# A minibinder at the strand edge of ureidoglycolate hydrolase

The starting design is a 67-residue minibinder that lays a helix, a loop and a strand against its target, ureidoglycolate hydrolase from Acidobacteriota. The structures described here are computed, so every effect on binding is a prediction rather than a measurement.

Target sequence, possibly one domain of the protein: MNVVRLKVQPMTRESFAPFGVLIDSRGSVEIDLGEGRPSLTGATSEWRPLRFDFMARHKRTMQVFSPLASSASIIAVAPPNDADAPEVEKILAFLVDGRLPYAYHKGTWHTPPFPVKEWSSYLVVDRAGTLDDDWELVDLKATHQKVFEIEL

Starting binder: DAERRLRRFRRAVEEMLEEYLPGWRLEPAGDDPTARVLVSPDGRRILVEFDPDASIDGFSYFKIREI

Structure prediction before any mutation:
Amino acid sequence: MNVVRLKVQPMTRESFAPFGVLIDSRGSVEIDLGEGRPSLTGATSEWRPLRFDFMARHKRTMQVFSPLASSASIIAVAPPNDADAPEVEKILAFLVDGRLPYAYHKGTWHTPPFPVKEWSSYLVVDRAGTLDDDWELVDLKATHQKVFEIEL
Amino acid sequence: DAERRLRRFRRAVEEMLEEYLPGWRLEPAGDDPTARVLVSPDGRRILVEFDPDASIDGFSYFKIREI
């Protein structure tokens, strides 16, 4: 079992571009929800160690996370691909400072956010029904013999 | 555990109210501790529902719908 260490980096529109869109004050971002109606959902995430061994994706919808209360968090992501698992060499970790929303591209592999404090909360926009019919979860320990740790 | 997640849910609903819904008020959804109702100044009602047992690595959703 290999432990892969990821150094956290700042999220900018440029650095995040392979994975999604950082939504800043410079105009609007079109959110492609595929076929279906939009859904607005709330979410909470509990603090946990900066360690993960799985990633998930949604292939038919972009997904927006809008932090509540300027909640800072850390995410790990890999770009969309046509395989059944992420390209592990392309996994990056980002600091989300909680001031701006971000959106994943369709198919972006991701972890749930890791709150910086005890917990964090979000408003989430995606296609209604996504968690029922468009959710792929891959155990990287099983597929790649790897566990990931994020270093600040 | 479920009680801790319920407290987080309730606080998240308050945060949503504070940031996006000035003038709305928060009401209980009867005796259901896993739901809350947001009421606008003109009487529109939004139900917010949480399942404390539906969590993945500490991440949980709560549903929002108009009633």

Binder Gly58, Ser60 and Phe62 pair with a target strand through backbone hydrogen bonds to Glu46, Thr44 and Gly42. Just before them, binder Ile56 and Asp57 reach target Phe54, while the first helix crosses target Trp119, Leu123 and Leu68. Each mutant is built on and compared with the reference, the best design so far.

## The helix and the paired strand

R11V/E19R alters two helix residues: Arg11, which rests on target Trp119, and Glu19, which touches target Leu68 and hydrogen-bonds to the Ala69 backbone. The result is a large predicted loss, with no reliable placement of the binder. Arginine may fit poorly against that target loop, though the two changes cannot be separated.

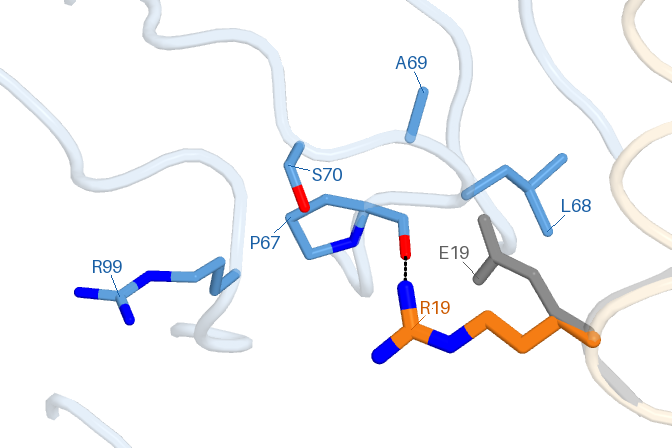
E19R beside target Pro67, Leu68 and Ala69, with the old side chain in gray, the new one in orange and target residues in blue. Each close-up shows one of several predicted models, with close polar atoms joined by dashes; the text goes by what most predictions agree on, which may be fewer bonds.

In Y20W/Y61Q, the first tyrosine being replaced lies against target Leu68 and Leu123. The second covers target Thr41, Ala43, Val124 and Leu131 and hydrogen-bonds to Gln63. The pair is computed to be neutral and is not kept. Binder Trp20 retains target Leu123 while Gln61 only grazes the surface, suggesting that the ring at position 61 is dispensable.

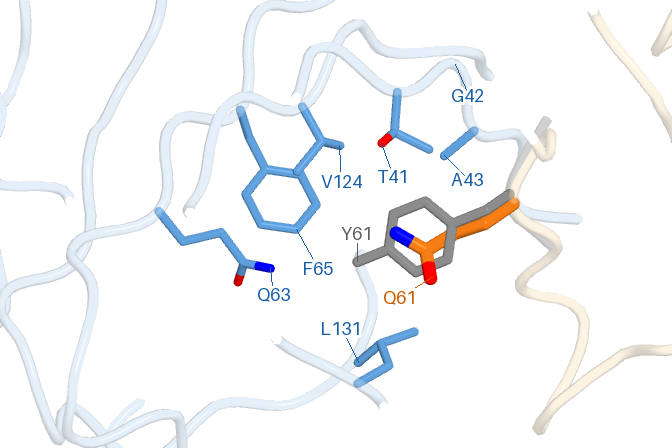
Y61Q near target Thr41, Ala43, Gln63 and Leu131.

G58E/F59N replaces the glycine paired with target Glu46 and a phenylalanine seated among target Ala43, Ser45, Phe65, Pro112 and Pro113. This mutant is expected to be a much weaker binder, and its pose is uncertain. A polar amide probably suits the largely nonpolar site poorly, and the loop may also need glycine's flexibility.

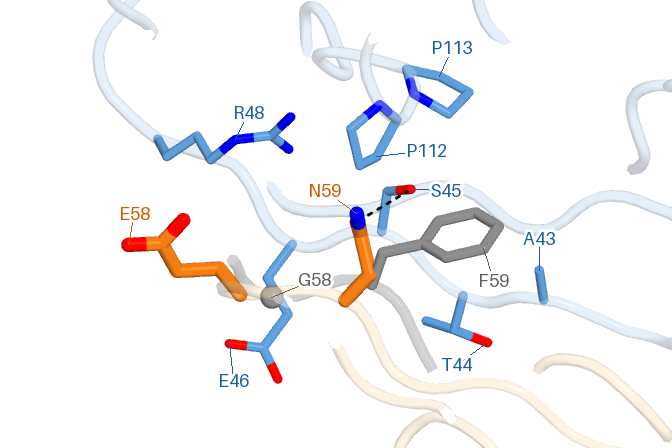
G58E/F59N with target Ser45, Glu46, Pro112 and Pro113.

E19Q/S60D changes the glutamate beside target Leu68 and Ala69, along with the serine whose backbone pairs with target Thr44. A large predicted gain makes this the new reference. Both new residues keep the old contacts. Elsewhere, binder Arg8 gains target Thr44 but loses its salt bridge to Glu118, and binder Tyr61 leaves target Ala43. A neutral amide may be easier than a carboxylate to bury beside a leucine, but the contacts do not explain so large an effect or show which change supplies it.

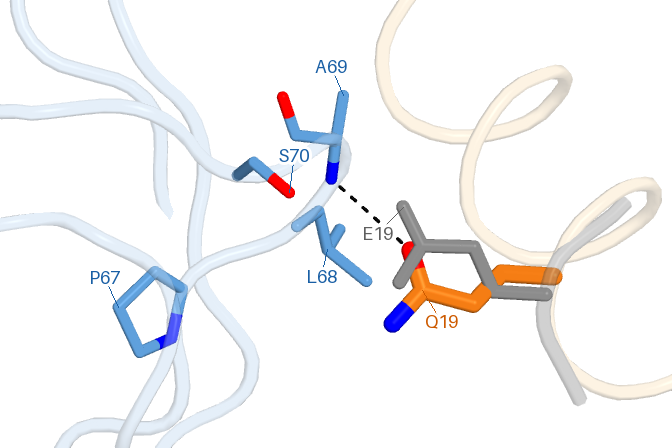
E19Q against the target loop from Pro67 to Ser70.

## The loop and its pocket

D57A/F59M removes an aspartate that touches target Phe54 and forms a salt bridge with Arg48, plus the ring lodged by target Phe65, Pro112 and Pro113. Predicted binding is about the same, and the reference stays. Binder Ala57 keeps target Phe54, Met59 reaches target Ser45 and both prolines, and Gly58 loses its backbone bond. Methionine seems an adequate nonpolar substitute for the ring.

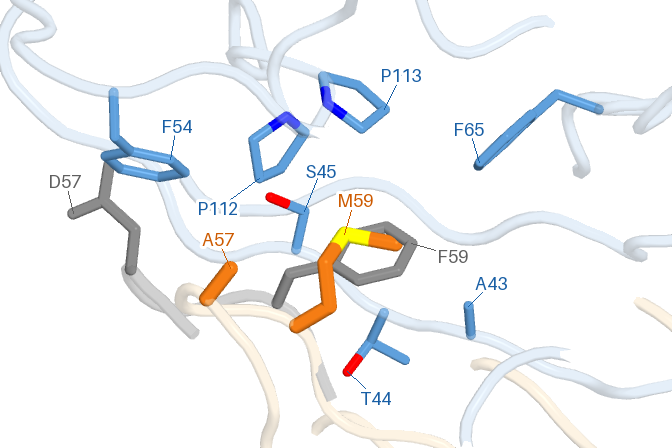
D57A/F59M among target Phe54, Phe65, Pro112 and Pro113.

E15A/I56W/F59M/Y61R spans the interface. Binder Glu15 touches target Ala69 and Trp119 and hydrogen-bonds to Ser121, while binder Ile56 meets target Phe54, Trp135 and Leu137. On the binder's strand, Phe59 sits by the target prolines and Tyr61 lies on target Thr41 and Leu131. The combination is computed to be favorable, and all four changes are carried forward.

Binder Trp56 now spreads across a pocket formed by target Ala56, His110, Thr111, Pro112, Trp135 and Leu137. Binder Arg61 hydrogen-bonds to target Thr41 and the Gly42 backbone, while the new Ala15 and Met59 touch less than their predecessors. The broad indole and the added hydrogen bonds are plausible sources of the gain, though neither is tested alone.

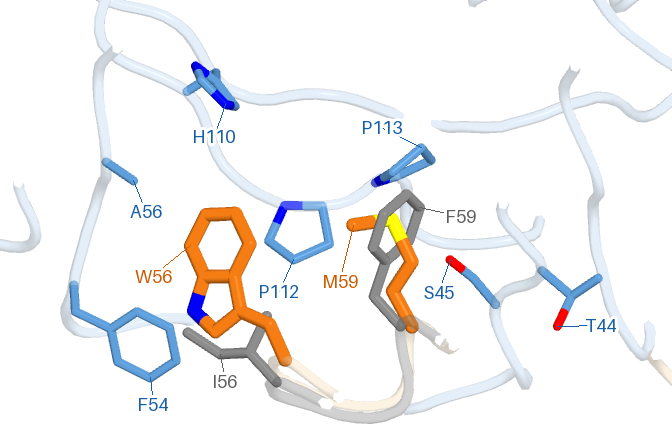
I56W/F59M with target Phe54, Ala56, His110 and Pro112.

Q19A/W56R replaces that pocket tryptophan and a glutamine now bonded to the backbone of target Pro67 and Ala69. The predicted loss is large. Binder Ala19 makes no lasting contact, and Asp57 loses target Arg48. The new Arg56 keeps target Trp135 but turns toward Asp132 and the Leu131 backbone. Its salt bridge and hydrogen bond there apparently cannot repay the loss of pocket packing and the glutamine's bonds.

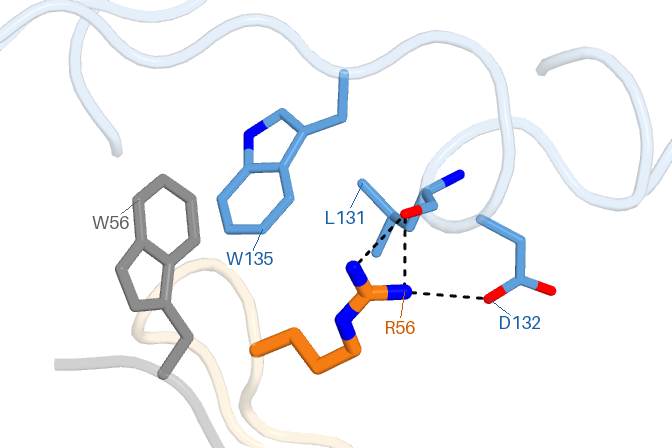
W56R near target Leu131, Asp132 and Trp135, with the old binder laid onto the new pose.

## The helix face and the strand's side chains

F9N/A12L concerns two lightly engaged helix residues: Phe9 brushes target Thr44, and Ala12 skims target Thr44, Leu68, Trp119 and Ser121. The pair is computed to be highly unfavorable, and no dependable complex emerges. Light contact need not mean spare room. Leucine may crowd the interface, and losing the phenylalanine may unsettle the binder's own fold.

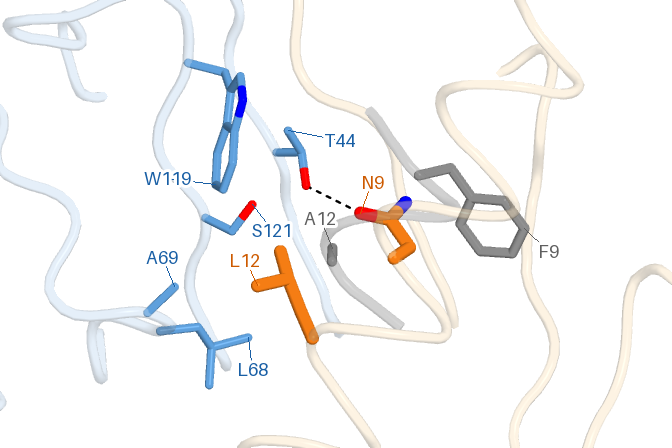
F9N/A12L facing target Thr44, Leu68, Trp119 and Ser121.

R11E/W56Y/D60S/R61L reverses the charge of an arginine that bridges to target Glu118 and rests on Trp119. It also replaces the pocket tryptophan, the aspartate paired with target Thr44, and the arginine bonded to target Thr41 and Gly42. A much weaker binder is expected. The backbone pairing survives, but the salt bridge and position 61's hydrogen bonds disappear, and binder Tyr56 misses target Ala56, His110 and Thr111. Several smaller costs may be adding up.

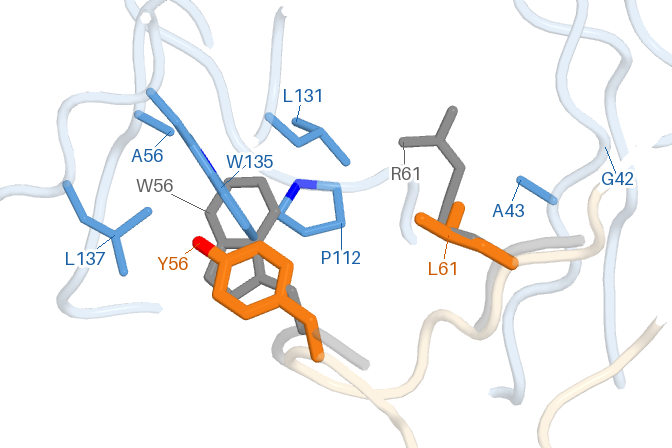
W56Y/R61L with target Gly42, Ala43, Pro112 and Trp135.

A12L/R61E enlarges the alanine near target Trp119 and puts an acid in place of the arginine at target Thr41 and Gly42. It brings a large predicted loss. Binder Leu12 meets target Gly42, which binder Phe62 no longer packs against, and the new Glu61 makes only faint contact. Crowding at position 12 would fit both leucine mutants, although glutamate's inability to donate arginine's hydrogen bonds may also matter.

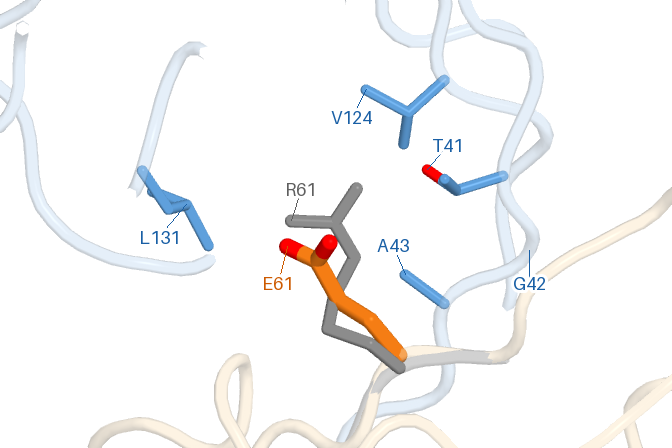
R61E beside target Thr41, Gly42 and Ala43.

R8Y/M16L exchanges an arginine now salt-bridged to target Glu46 and a methionine lying on target Leu68 and Leu123. The mutant is expected to be a stronger binder and becomes the reference. Binder Tyr8 lies against target Glu46, Glu118 and Trp119, Leu16 keeps target Leu123, and Ala15 settles onto target Ala69. Aromatic packing may be worth more here than an exposed ion pair, though the leucine could contribute too.

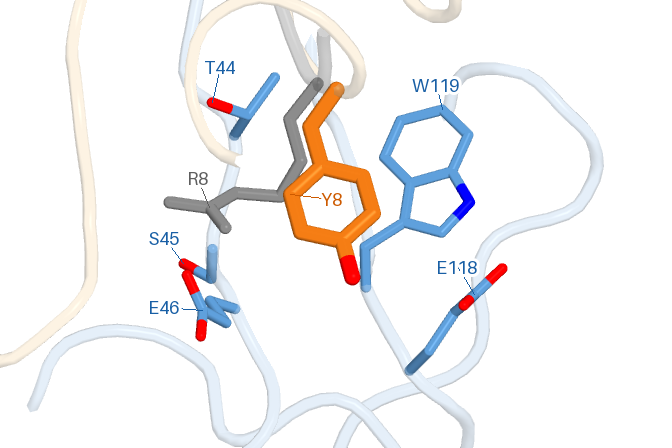
R8Y among target Glu46, Glu118 and Trp119.

## The salt bridges

Y8R/R11E takes that tyrosine away from target Trp119 and replaces the arginine paired with target Glu118. The outcome is a predicted loss. The restored Arg8 bridges to both target Glu46 and Glu118, while binder Glu11 keeps only target Trp119. Binder Ala15 and Phe62 lose their packing on target Ala69 and Thr44, respectively. The new salt bridges seem not to make up for what is given away.

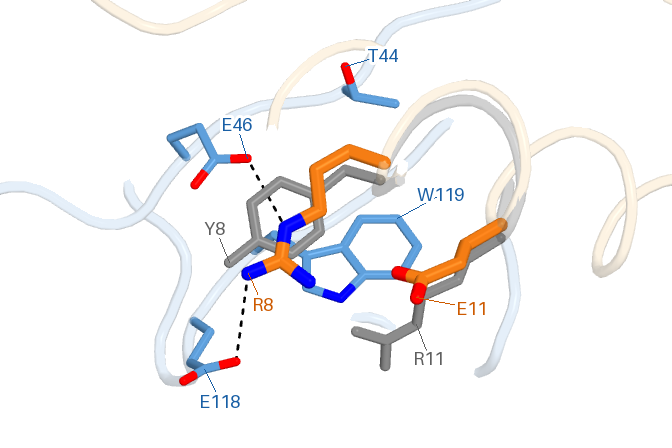
Y8R/R11E with target Thr44, Glu46, Glu118 and Trp119.

W56F/D57A shrinks the ring in the pocket and removes the aspartate held by target Arg48. Neither gain nor loss is predicted, so the reference stands. Binder Phe56 retains target Phe54, Pro112, Trp135 and Leu137, and binder Ala57 touches the first two. A smaller nonpolar ring appears sufficient in this pairing, and the salt bridge again looks optional.

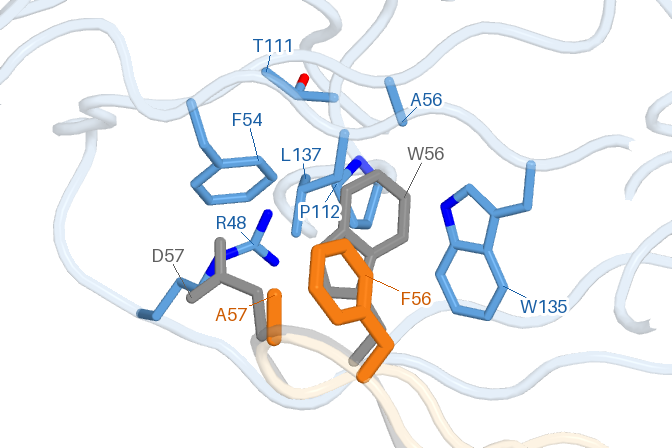
W56F/D57A near target Arg48, Phe54, Pro112 and Trp135.

R11E/D57G changes the binder's salt-bridge partners for both target Glu118 and Arg48. The computed effect is roughly neutral, and neither change is kept. Binder Gly57 preserves a backbone hydrogen bond to target Arg48, and Glu11 hydrogen-bonds to target Trp119. Binder Arg7 and Tyr8 form new polar contacts with target Glu118, so neighbors may be compensating.

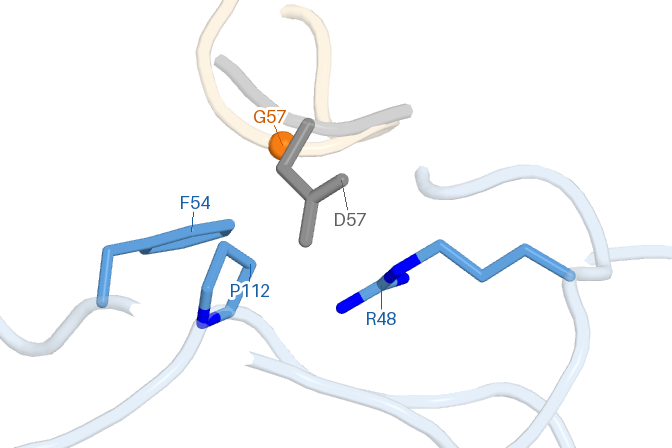
D57G beside target Arg48, Phe54 and Pro112.

Y8R/R11E/D60S/R61L alters the two helix residues on target Glu118 and Trp119, together with the strand residues bonded to target Thr44, Thr41 and Gly42. This set is computed to be unfavorable. Binder Arg8 again bridges both target glutamates, Ser60 keeps the backbone pairing, and Leu61 touches target Thr41 and Ala43 without hydrogen bonds. Because Y8R/R11E alone fares similarly, the helix changes may account for much of the loss.

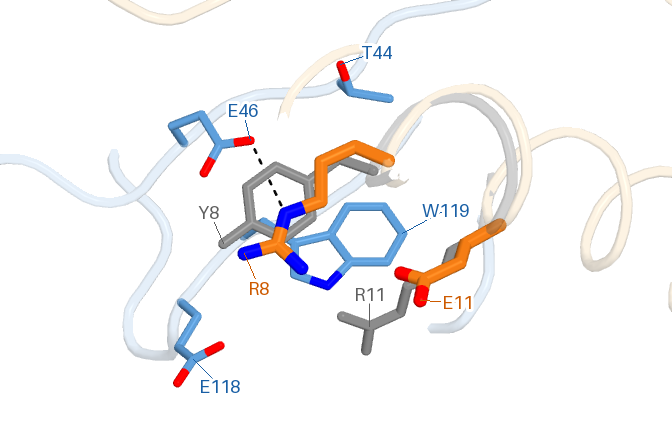
The Y8R/R11E portion of this mutant, with target Glu46, Glu118 and Trp119.

## Along the strand edge

L16I/D60P changes the leucine on target Leu123 and the aspartate paired with target Thr44. A large loss is predicted. Binder Ile16 adds target Leu68 and Pro60 keeps a backbone bond, but Tyr20 loses target Leu68 and Trp56 loses target Ala56 and Thr111. Proline lacks an amide hydrogen and restricts the backbone, so it may distort the strand. Isoleucine is also less suited to a helix than leucine.

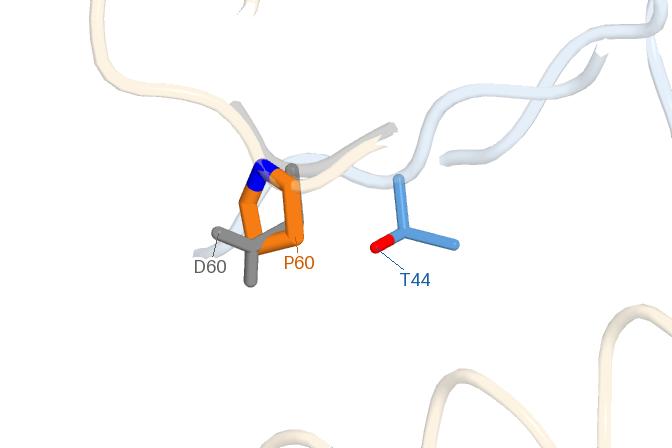
D60P opposite target Thr44.

F9Y/G58R adds a hydroxyl to the ring brushing target Thr44 and a long side chain to the glycine paired with target Glu46. The mutant is expected to be a weaker binder. Its Tyr9 remains peripheral, while its Arg58 forms a salt bridge with target Glu46 and touches Arg48. The backbone bonds at binder positions 57 and 58 vanish, and Trp56 loses target His110 and Thr111. As with G58E/F59N, the loop may depend on a shape that glycine adopts most easily.

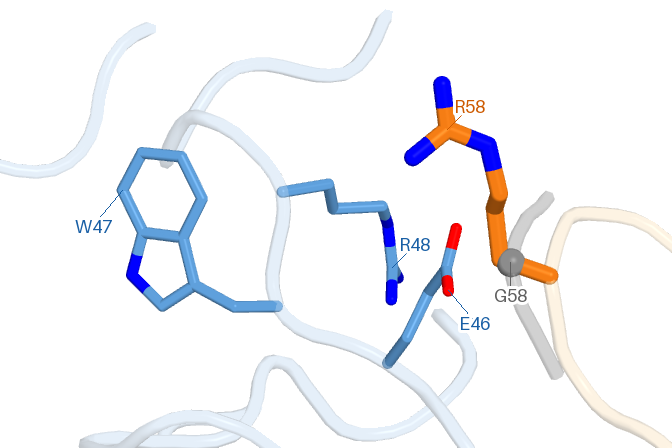
G58R alongside target Glu46, Trp47 and Arg48.

R11N/I64T puts small polar residues in place of the arginine at target Glu118 and Trp119 and the isoleucine on target Leu40 and Thr41. Together they give a predicted loss. Binder Asn11 keeps target Trp119, and Arg7 takes over the salt bridge. Binder Thr64 trades packing for a hydrogen bond to the target Leu40 backbone, perhaps a poor exchange, although its effect is not isolated.

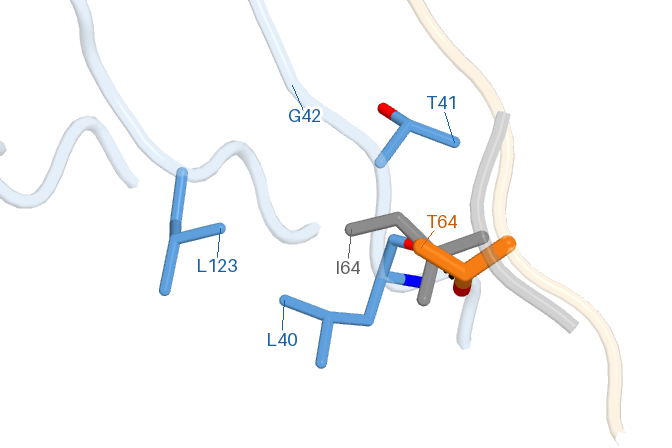
I64T near target Leu40, Thr41 and Gly42.

A12V/D57L/D60Q/F62G replaces the alanine on target Trp119, the aspartates at target Arg48 and Thr44, and the phenylalanine that pairs with target Gly42 and covers Gly42 through Thr44. The combination is computed to be strongly unfavorable, leaving no trustworthy pose. Glycine removes the ring and is a poor strand former, while valine may crowd position 12, but the individual effects remain unresolved.

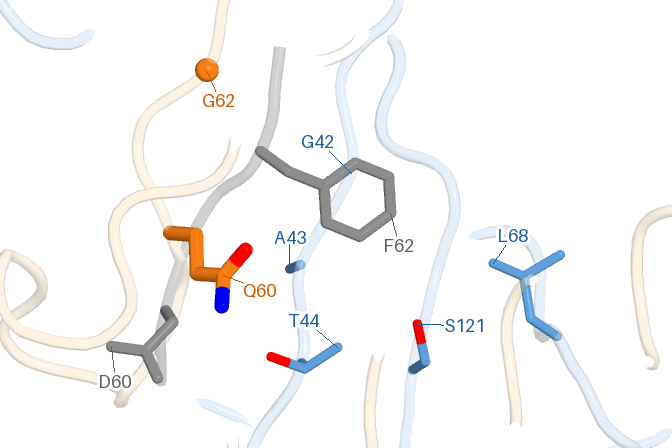
D60Q/F62G by target Gly42, Ala43 and Thr44, with the mutant laid onto the earlier design's pose.

## What this target wants from a binder

The best design is the reference established by R8Y/M16L, carrying R8Y/E15A/M16L/E19Q/I56W/F59M/S60D/Y61R in all. Its interface is modeled with confidence, and it is expected to be a much stronger binder than the starting design.

Final binder: DAERRLRYFRRAVEALLEQYLPGWRLEPAGDDPTARVLVSPDGRRILVEFDPDASWDGMDRFKIREI

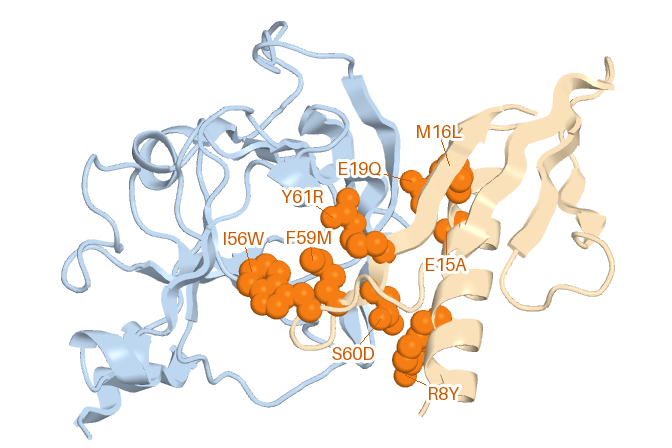
The whole final complex, with the target in pale blue, the binder in pale orange and side chains that differ from the start as orange spheres.

The predictions favor a binder strand paired with target Gly42, Thr44 and Glu46, with glycine at binder position 58, methionine or phenylalanine at 59, and nonpolar packing from Phe62 and Ile64. Binder Asp60 and Arg61 accompany gains, though neither is shown to be essential. In the loop, position 56 does best with tryptophan or phenylalanine against target Pro112, Trp135 and Leu137.

On the binder's helix, they favor tyrosine at 8 against target Trp119, a small residue at 12, a nonpolar one at 16, and glutamine at 19 to bond with the backbone of target Pro67 and Ala69. The salt bridges from binder positions 11 and 57 appear replaceable.

The predictions argue against bulk at binder positions 12 and 58, arginine or alanine at 19, arginine at 56, asparagine at 59, proline at 60 and glycine at 62. Because every mutant combines changes, each of these preferences is an inference from grouped effects.